# Side-chain changes at the interface between a nanobody and a Streptomycetaceae secreted protein

The target was a secreted protein from the Streptomycetaceae, or possibly one domain of it. Its binding site combined β-strands with loops rich in glycine and proline.

Target sequence: MRRTERTLAVTALTACALIGVATGPAAASGDVLLPHPGPEGLVWVEEWTGDGGVASGGAWEKLPTVLTVACEGGGDVRVTMSQESEVAAFTVDCPAGEAAVGSVTMDPGVVRSGSFVIGVDASADTIRWALTVTQPES

Starting nanobody (VHH) sequence: ELQLVESGGGLVQAGGSLTVSCAASGFTFSDYTMHWSRQAPGKERELVATILFGGRKEYADTVKGRFTISRDNAKNTLYLQMNSLKPEDTAMYYCARQEAIYFGRLYWGQGTQVTVSG

Predicted starting complex, target first:
Amino acid sequence: MRRTERTLAVTALTACALIGVATGPAAASGDVLLPHPGPEGLVWVEEWTGDGGVASGGAWEKLPTVLTVACEGGGDVRVTMSQESEVAAFTVDCPAGEAAVGSVTMDPGVVRSGSFVIGVDASADTIRWALTVTQPES
Amino acid sequence: ELQLVESGGGLVQAGGSLTVSCAASGFTFSDYTMHWSRQAPGKERELVATILFGGRKEYADTVKGRFTISRDNAKNTLYLQMNSLKPEDTAMYYCARQEAIYFGRLYWGQGTQVTVSG
């Protein structure tokens, strides 16, 4: 099977909120960086290293969306979420020797129903990261 | 090793029904959102249905009301029940786990062909 990337029309739009509060469990080196997000989750990338990303469906525009990234390894990651255009972008600093967590919460309607793409650009190919997307019911 | 194997495709008359299945192995199936996509000859691949790991289901407008996605986590199996089939539903059908992009692994099955005649 040939790799398939979804191509979306690009309109520059940034909904950037620095919500750099580490609220999840601090992962020990070599352990799970982010736990499985449970039934409100859409995406769980349990571990990746370096540049990467994920595509998924199942977003519902009537719910808020929480995109969370944890990382470690010295450097930073830049995280983007896109549908037809970029709907969120933020950076998480990735300390050496311990994990850090960053997240953004998007109000209902910011993420439209359907599919989305998340990109993770790591400043070094040794940075380890995890990612969840949830849509909590209020 | 991660594997997704579709089956159950075939030739069916317009107005008929068919269920396709996807057997998953090599990962904790219940932890992942799963999708059915399809690709008709000469067309781009399109997302058909999604089932979240919490059980919520989403459908493309073109199949809503006719198709039902479901999963059996005990059997590591994803299903797509297709009713009221139309010639426009003719396509190769693929199951997918959430898709890794860039340097990630891409987890698609080989697909199963559904052909609707009449």

Residues are numbered sequentially along each chain, not by an antibody scheme. Initially, the binder's CDR1 lay against target H36, L42, W44 and S56. CDR2 met the target loop around P37 and the stretch at G57 and G58, while CDR3 ran beside target G53 to A55.

All structures and outcomes reported here are predictions of a structural model and have not been verified by measurement. Each candidate was made from, and compared with, the best design so far, termed the baseline.

## Q to D at position 98

Changing Q to D at position 98 left predicted binding about the same. In CDR3, Q98 had rested against target V43 and V54 and hydrogen-bonded to the W44 backbone. In a shifted pose, the shorter aspartate still touched target V43 but bonded instead to S56 and the G57 backbone. One polar attachment apparently compensated for another, and Q98 was retained.

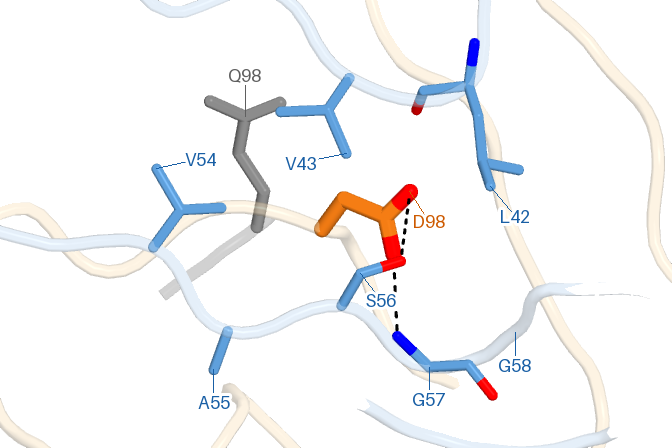
Q to D at position 98, with the old side chain gray, the new one orange and target residues, including V43, S56 and G57, blue. Here and below, any dashes link polar atoms that lie close in one sampled model; the discussion ignores those that don't recur across predictions.

## T to F at position 33 and F to K at position 103

With T to F at position 33 and F to K at position 103, the candidate was expected to be a far weaker binder. Binder T33 had hydrogen-bonded to the target L42 backbone, and binder F103 had touched target D51. Phenylalanine lacks threonine's hydroxyl and needs more room, but the candidate could not be placed reliably, so the cause remained unresolved. Both changes were discarded.

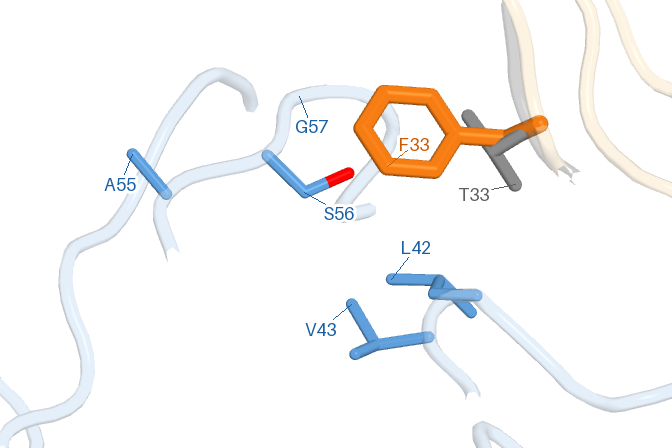
T to F at position 33, superimposed on the earlier pose near target L42, V43 and S56.

## A to S at position 100

Predicted binding was weaker after changing A to S at position 100. Both versions of this CDR3 residue only grazed target G53 and V54, so local contacts offered no explanation. The pose shifted, however, and despite some new contacts, the hydrogen bonds from binder D31 to target H36 and from binder H35 to target S56 disappeared. Alanine stayed.

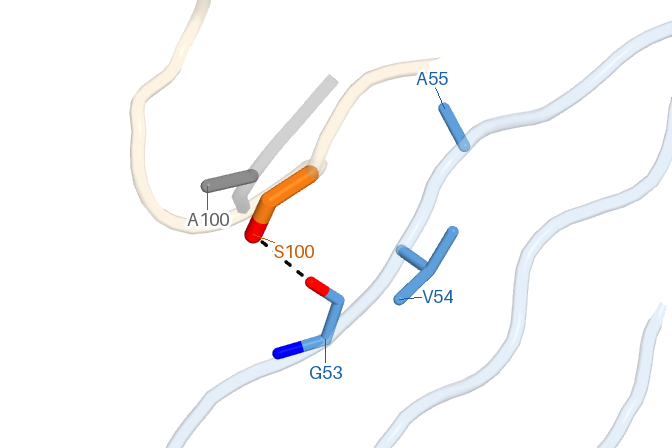
A to S at position 100, beside target G53, V54 and A55.

## L to Y at position 52 and F to N at position 103

Combining L to Y at position 52 with F to N at position 103 weakened predicted binding. In CDR2, L52 had lain against target L42 and G58, whereas tyrosine left L42 and hydrogen-bonded to the G57 and G58 backbone. Binder N103 found no stable partner, and as the pose moved, binder T33 lost its bond to target L42. The new bonds may not have repaid these losses, and neither change was kept.

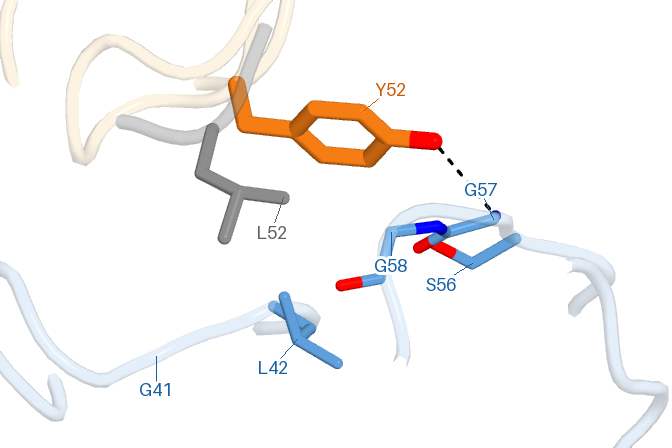
L to Y at position 52, near target L42, G57 and G58.

## Y to R at position 32

The change of Y to R at position 32 was expected to give a weaker binder. In CDR1, tyrosine had only brushed target W44 and E46, while arginine formed a hydrogen bond to the W44 backbone and a salt bridge with E46. The accompanying shift separated binder H35 from target S56 and binder T50 from target G57, which possibly outweighed the charge pairing. The starting design remained the baseline.

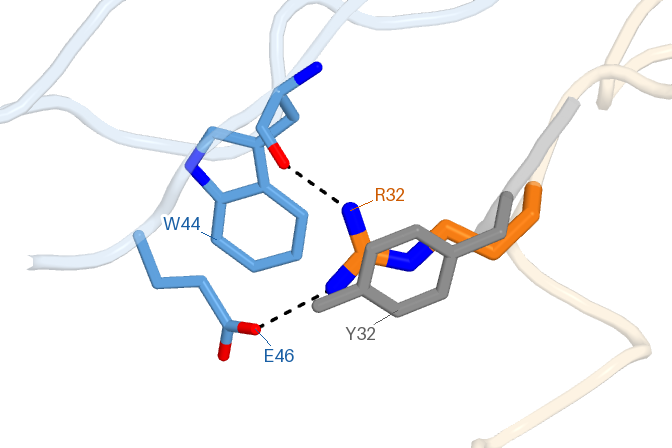
Y to R at position 32, with target W44 and E46.

## D to Y at position 31 and L to I at position 52

Predicted binding became far stronger with D to Y at position 31 and L to I at position 52. Both binder residues kept their predecessors' partners: target H36 and W44 for Y31, and target L42 and G58 for I52. Nearby, binder F53 gained contact with target P39 and W44, and binder G54 formed a backbone hydrogen bond with target P39, although binder H35 lost its bond to target S56.

An aromatic ring plausibly suited the histidine and tryptophan better than a carboxylate, and β-branched isoleucine may have helped seat CDR2. Their contributions could not be separated, and both entered the baseline.

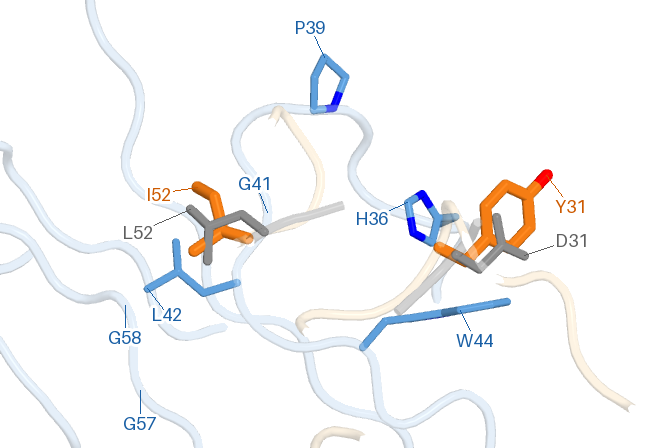
D to Y at position 31 and L to I at position 52, with target H36, P39, L42, W44 and G58.

## T to V at position 33 and R to G at position 56

The candidate carrying T to V at position 33 and R to G at position 56 was expected to bind far more weakly. Valine removed the hydroxyl available to the target L42 backbone. Glycine removed a CDR2 arginine that had leaned on target W60 and hydrogen-bonded to Q135 and the G58 backbone. Either loss could have mattered, but no dependable pose emerged, and the baseline stood.

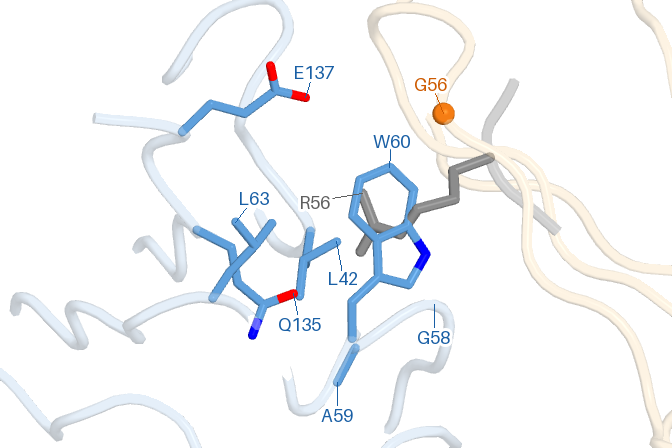
R to G at position 56, near target G58, W60 and Q135.

## I to L at position 52 and I to T at position 101

Changing I to L at position 52 and I to T at position 101 made predicted binding far weaker. Leucine only skimmed target L42 and G58, and CDR2 lost its hold on target P39. In CDR3, I101 had contacted target G53 and A55, with a backbone hydrogen bond to G53, whereas threonine made no lasting contact. With two loops loosened together, neither change could be blamed alone, and both were dropped.

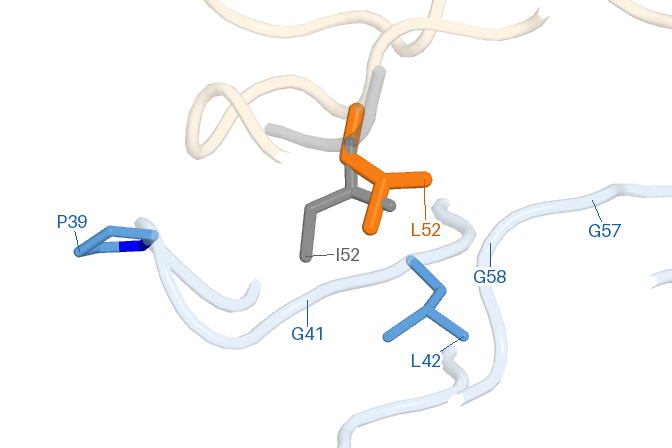
I to L at position 52, with target P39, L42 and G58.

## Y to D at position 31 and E to D at position 99

A weaker binder was predicted for Y to D at position 31 together with E to D at position 99. Binder D31 preserved the contacts with target H36 and W44, though presumably over less surface. Binder E99 had shared a backbone hydrogen bond with target A55, which D99 lacked, illustrating that side-chain changes can disturb main-chain pairing. The pair was not carried forward.

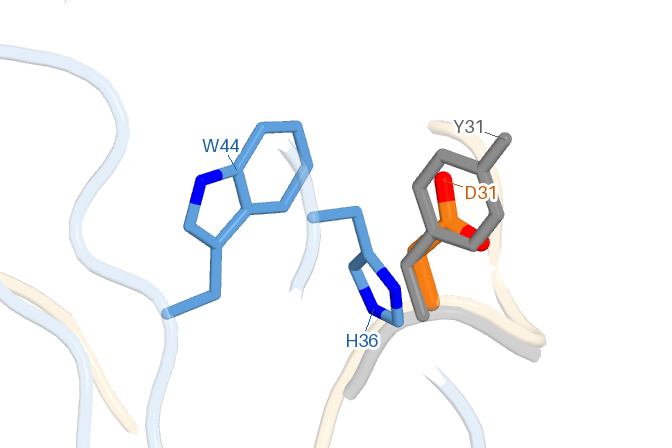
Y to D at position 31, against target H36 and W44.

## F to M at position 53

On its own, F to M at position 53 strengthened predicted binding. This CDR2 phenylalanine had touched much of the target segment from H36 to W44. Methionine gave up target H36 and P39, kept P37 and G41 through W44, and formed a backbone hydrogen bond with G41. A flexible hydrophobic chain may have fitted this loop more easily than a rigid ring. M53 joined the baseline.

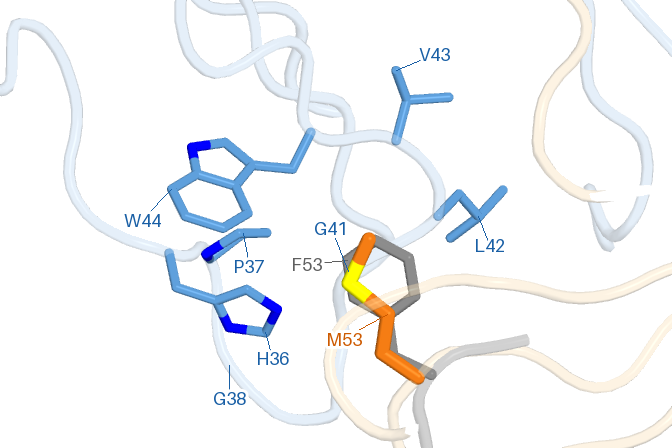
F to M at position 53, among target P37, G41, L42, V43 and W44.

## G to S at position 104

Predicted binding was essentially unchanged by G to S at position 104. Neither residue at this CDR3 position engaged the target consistently, which probably explained the tolerance. The baseline kept glycine.

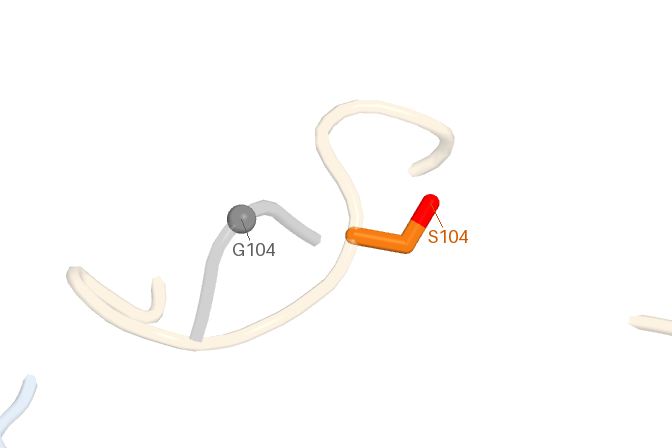
G to S at position 104, with the old binder superimposed on the new pose and no target residue near enough to draw.

## T to Q at position 50 and F to Y at position 103

Together, T to Q at position 50 and F to Y at position 103 gave far weaker predicted binding. In CDR2, glutamine retained threonine's contacts with target G57 and G58 and added a hydrogen bond to the G58 backbone. Binder residue 103 moved from target G52 to W48. Meanwhile, binder H35 lost target S56 and G57, and binder M53 lost target W44, suggesting that one or both larger side chains displaced other parts of the interface. Neither was adopted.

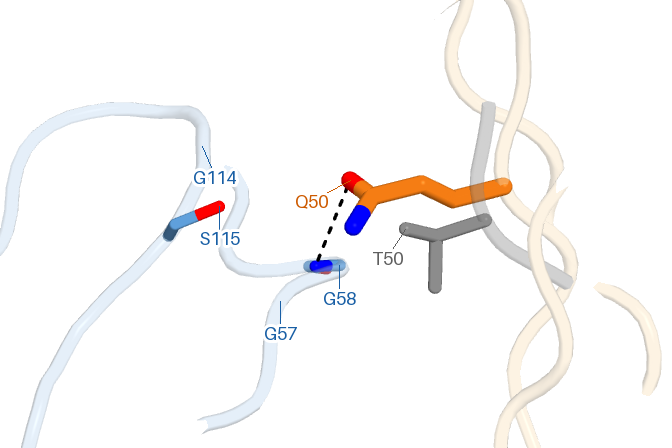
T to Q at position 50, near target G57, G58, G114 and S115.

## Y to F at position 32 and Y to E at position 102

With Y to F at position 32 and Y to E at position 102, the candidate was expected to bind about as well as the baseline. Although the pose shifted, binder F32 rested on target W44 as tyrosine had, suggesting that the hydroxyl was dispensable. Binder Y102 had scarcely reached target G53, and glutamate had no steady partner. The baseline was left as it was.

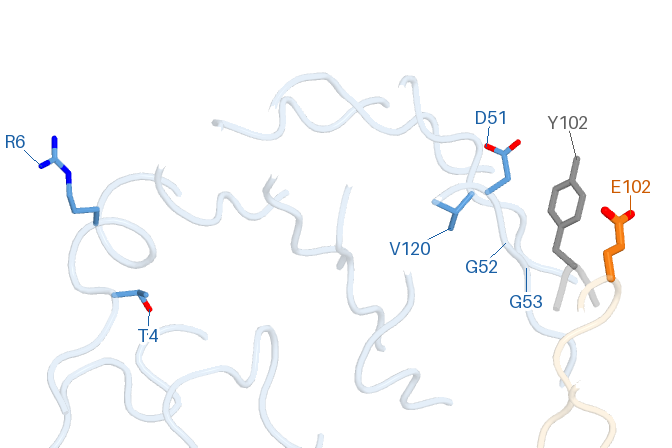
Y to E at position 102, with target residues including D51, G52 and G53.

## Y to F at position 31 and I to G at position 101

Predicted binding was stronger with Y to F at position 31 and I to G at position 101. Binder F31 maintained the packing against target H36 and W44 and the backbone hydrogen bond to H36. Binder G101 gave up isoleucine's packing along target G53 to A55 but preserved the backbone bond with G53, while binder A100 gained contact with target V45. Glycine may have let CDR3 settle differently, although neither change was tested alone. Both were carried forward.

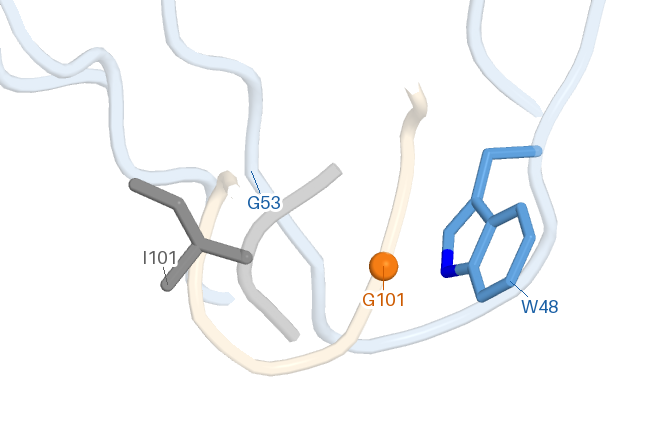
I to G at position 101, with the old binder superimposed on the new pose beside target W48 and G53.

## M to F at position 53

Changing M to F at position 53 weakened predicted binding. Phenylalanine added contacts with target H36, P39 and W44 and kept the backbone bond with G41, so that bond could not by itself explain methionine's advantage. Elsewhere, binder Q98 lost its bond to target W44, and binder H35 exchanged its packing on target S56 and G57 for a bond to the G57 backbone. The ring perhaps made its contacts at its neighbours' expense, and M53 was retained.

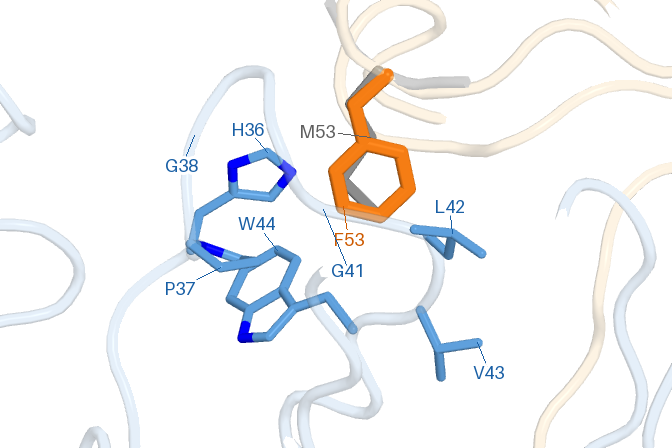
M to F at position 53, among target H36, P37, G41 and W44.

## The resulting design and the target's preferences

The best design differed from the start by D to F at position 31, L to I at position 52, F to M at position 53 and I to G at position 101. It was expected to be a far stronger binder, and its interface was modelled with confidence.

Final sequence: ELQLVESGGGLVQAGGSLTVSCAASGFTFSFYTMHWSRQAPGKERELVATIIMGGRKEYADTVKGRFTISRDNAKNTLYLQMNSLKPEDTAMYYCARQEAGYFGRLYWGQGTQVTVSG

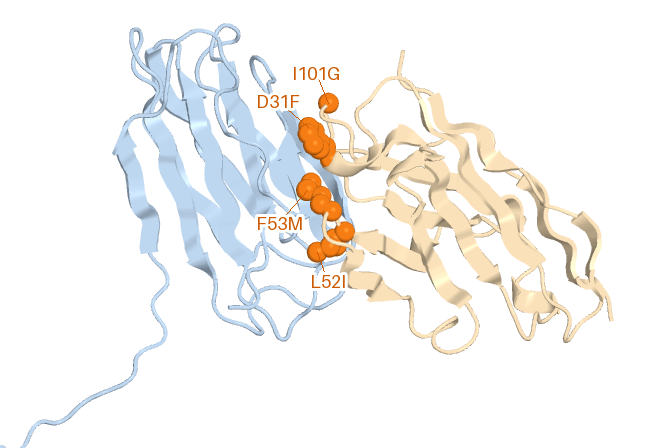
The final complex, with the target pale blue, the binder pale orange and the side chains that differ from the start as orange spheres.

The predictions favored an aromatic residue at binder position 31 against target H36 and W44, isoleucine at 52 beside target L42, and flexible, hydrophobic methionine at 53 against target P37 and G41 to V43. Only the methionine preference was isolated by single changes. In CDR3, they favored alanine at 100 near target V45 and W48, while glycine at 101 sufficed for backbone pairing with target G53.

The favored designs also kept polar side chains that reached the target backbone: binder T33 to target L42, binder R56 to target G58, and binder Q98 to target W44, although aspartate at 98 offered a comparable alternative. Larger residues at binder positions 50 and 52, and replacements of T33, R56, E99 or F103, appeared only in paired changes with weaker predicted binding, and so warrant caution. More generally, the predictions disfavored gaining a local hydrogen bond, salt bridge or ring contact at the cost of the surrounding interface.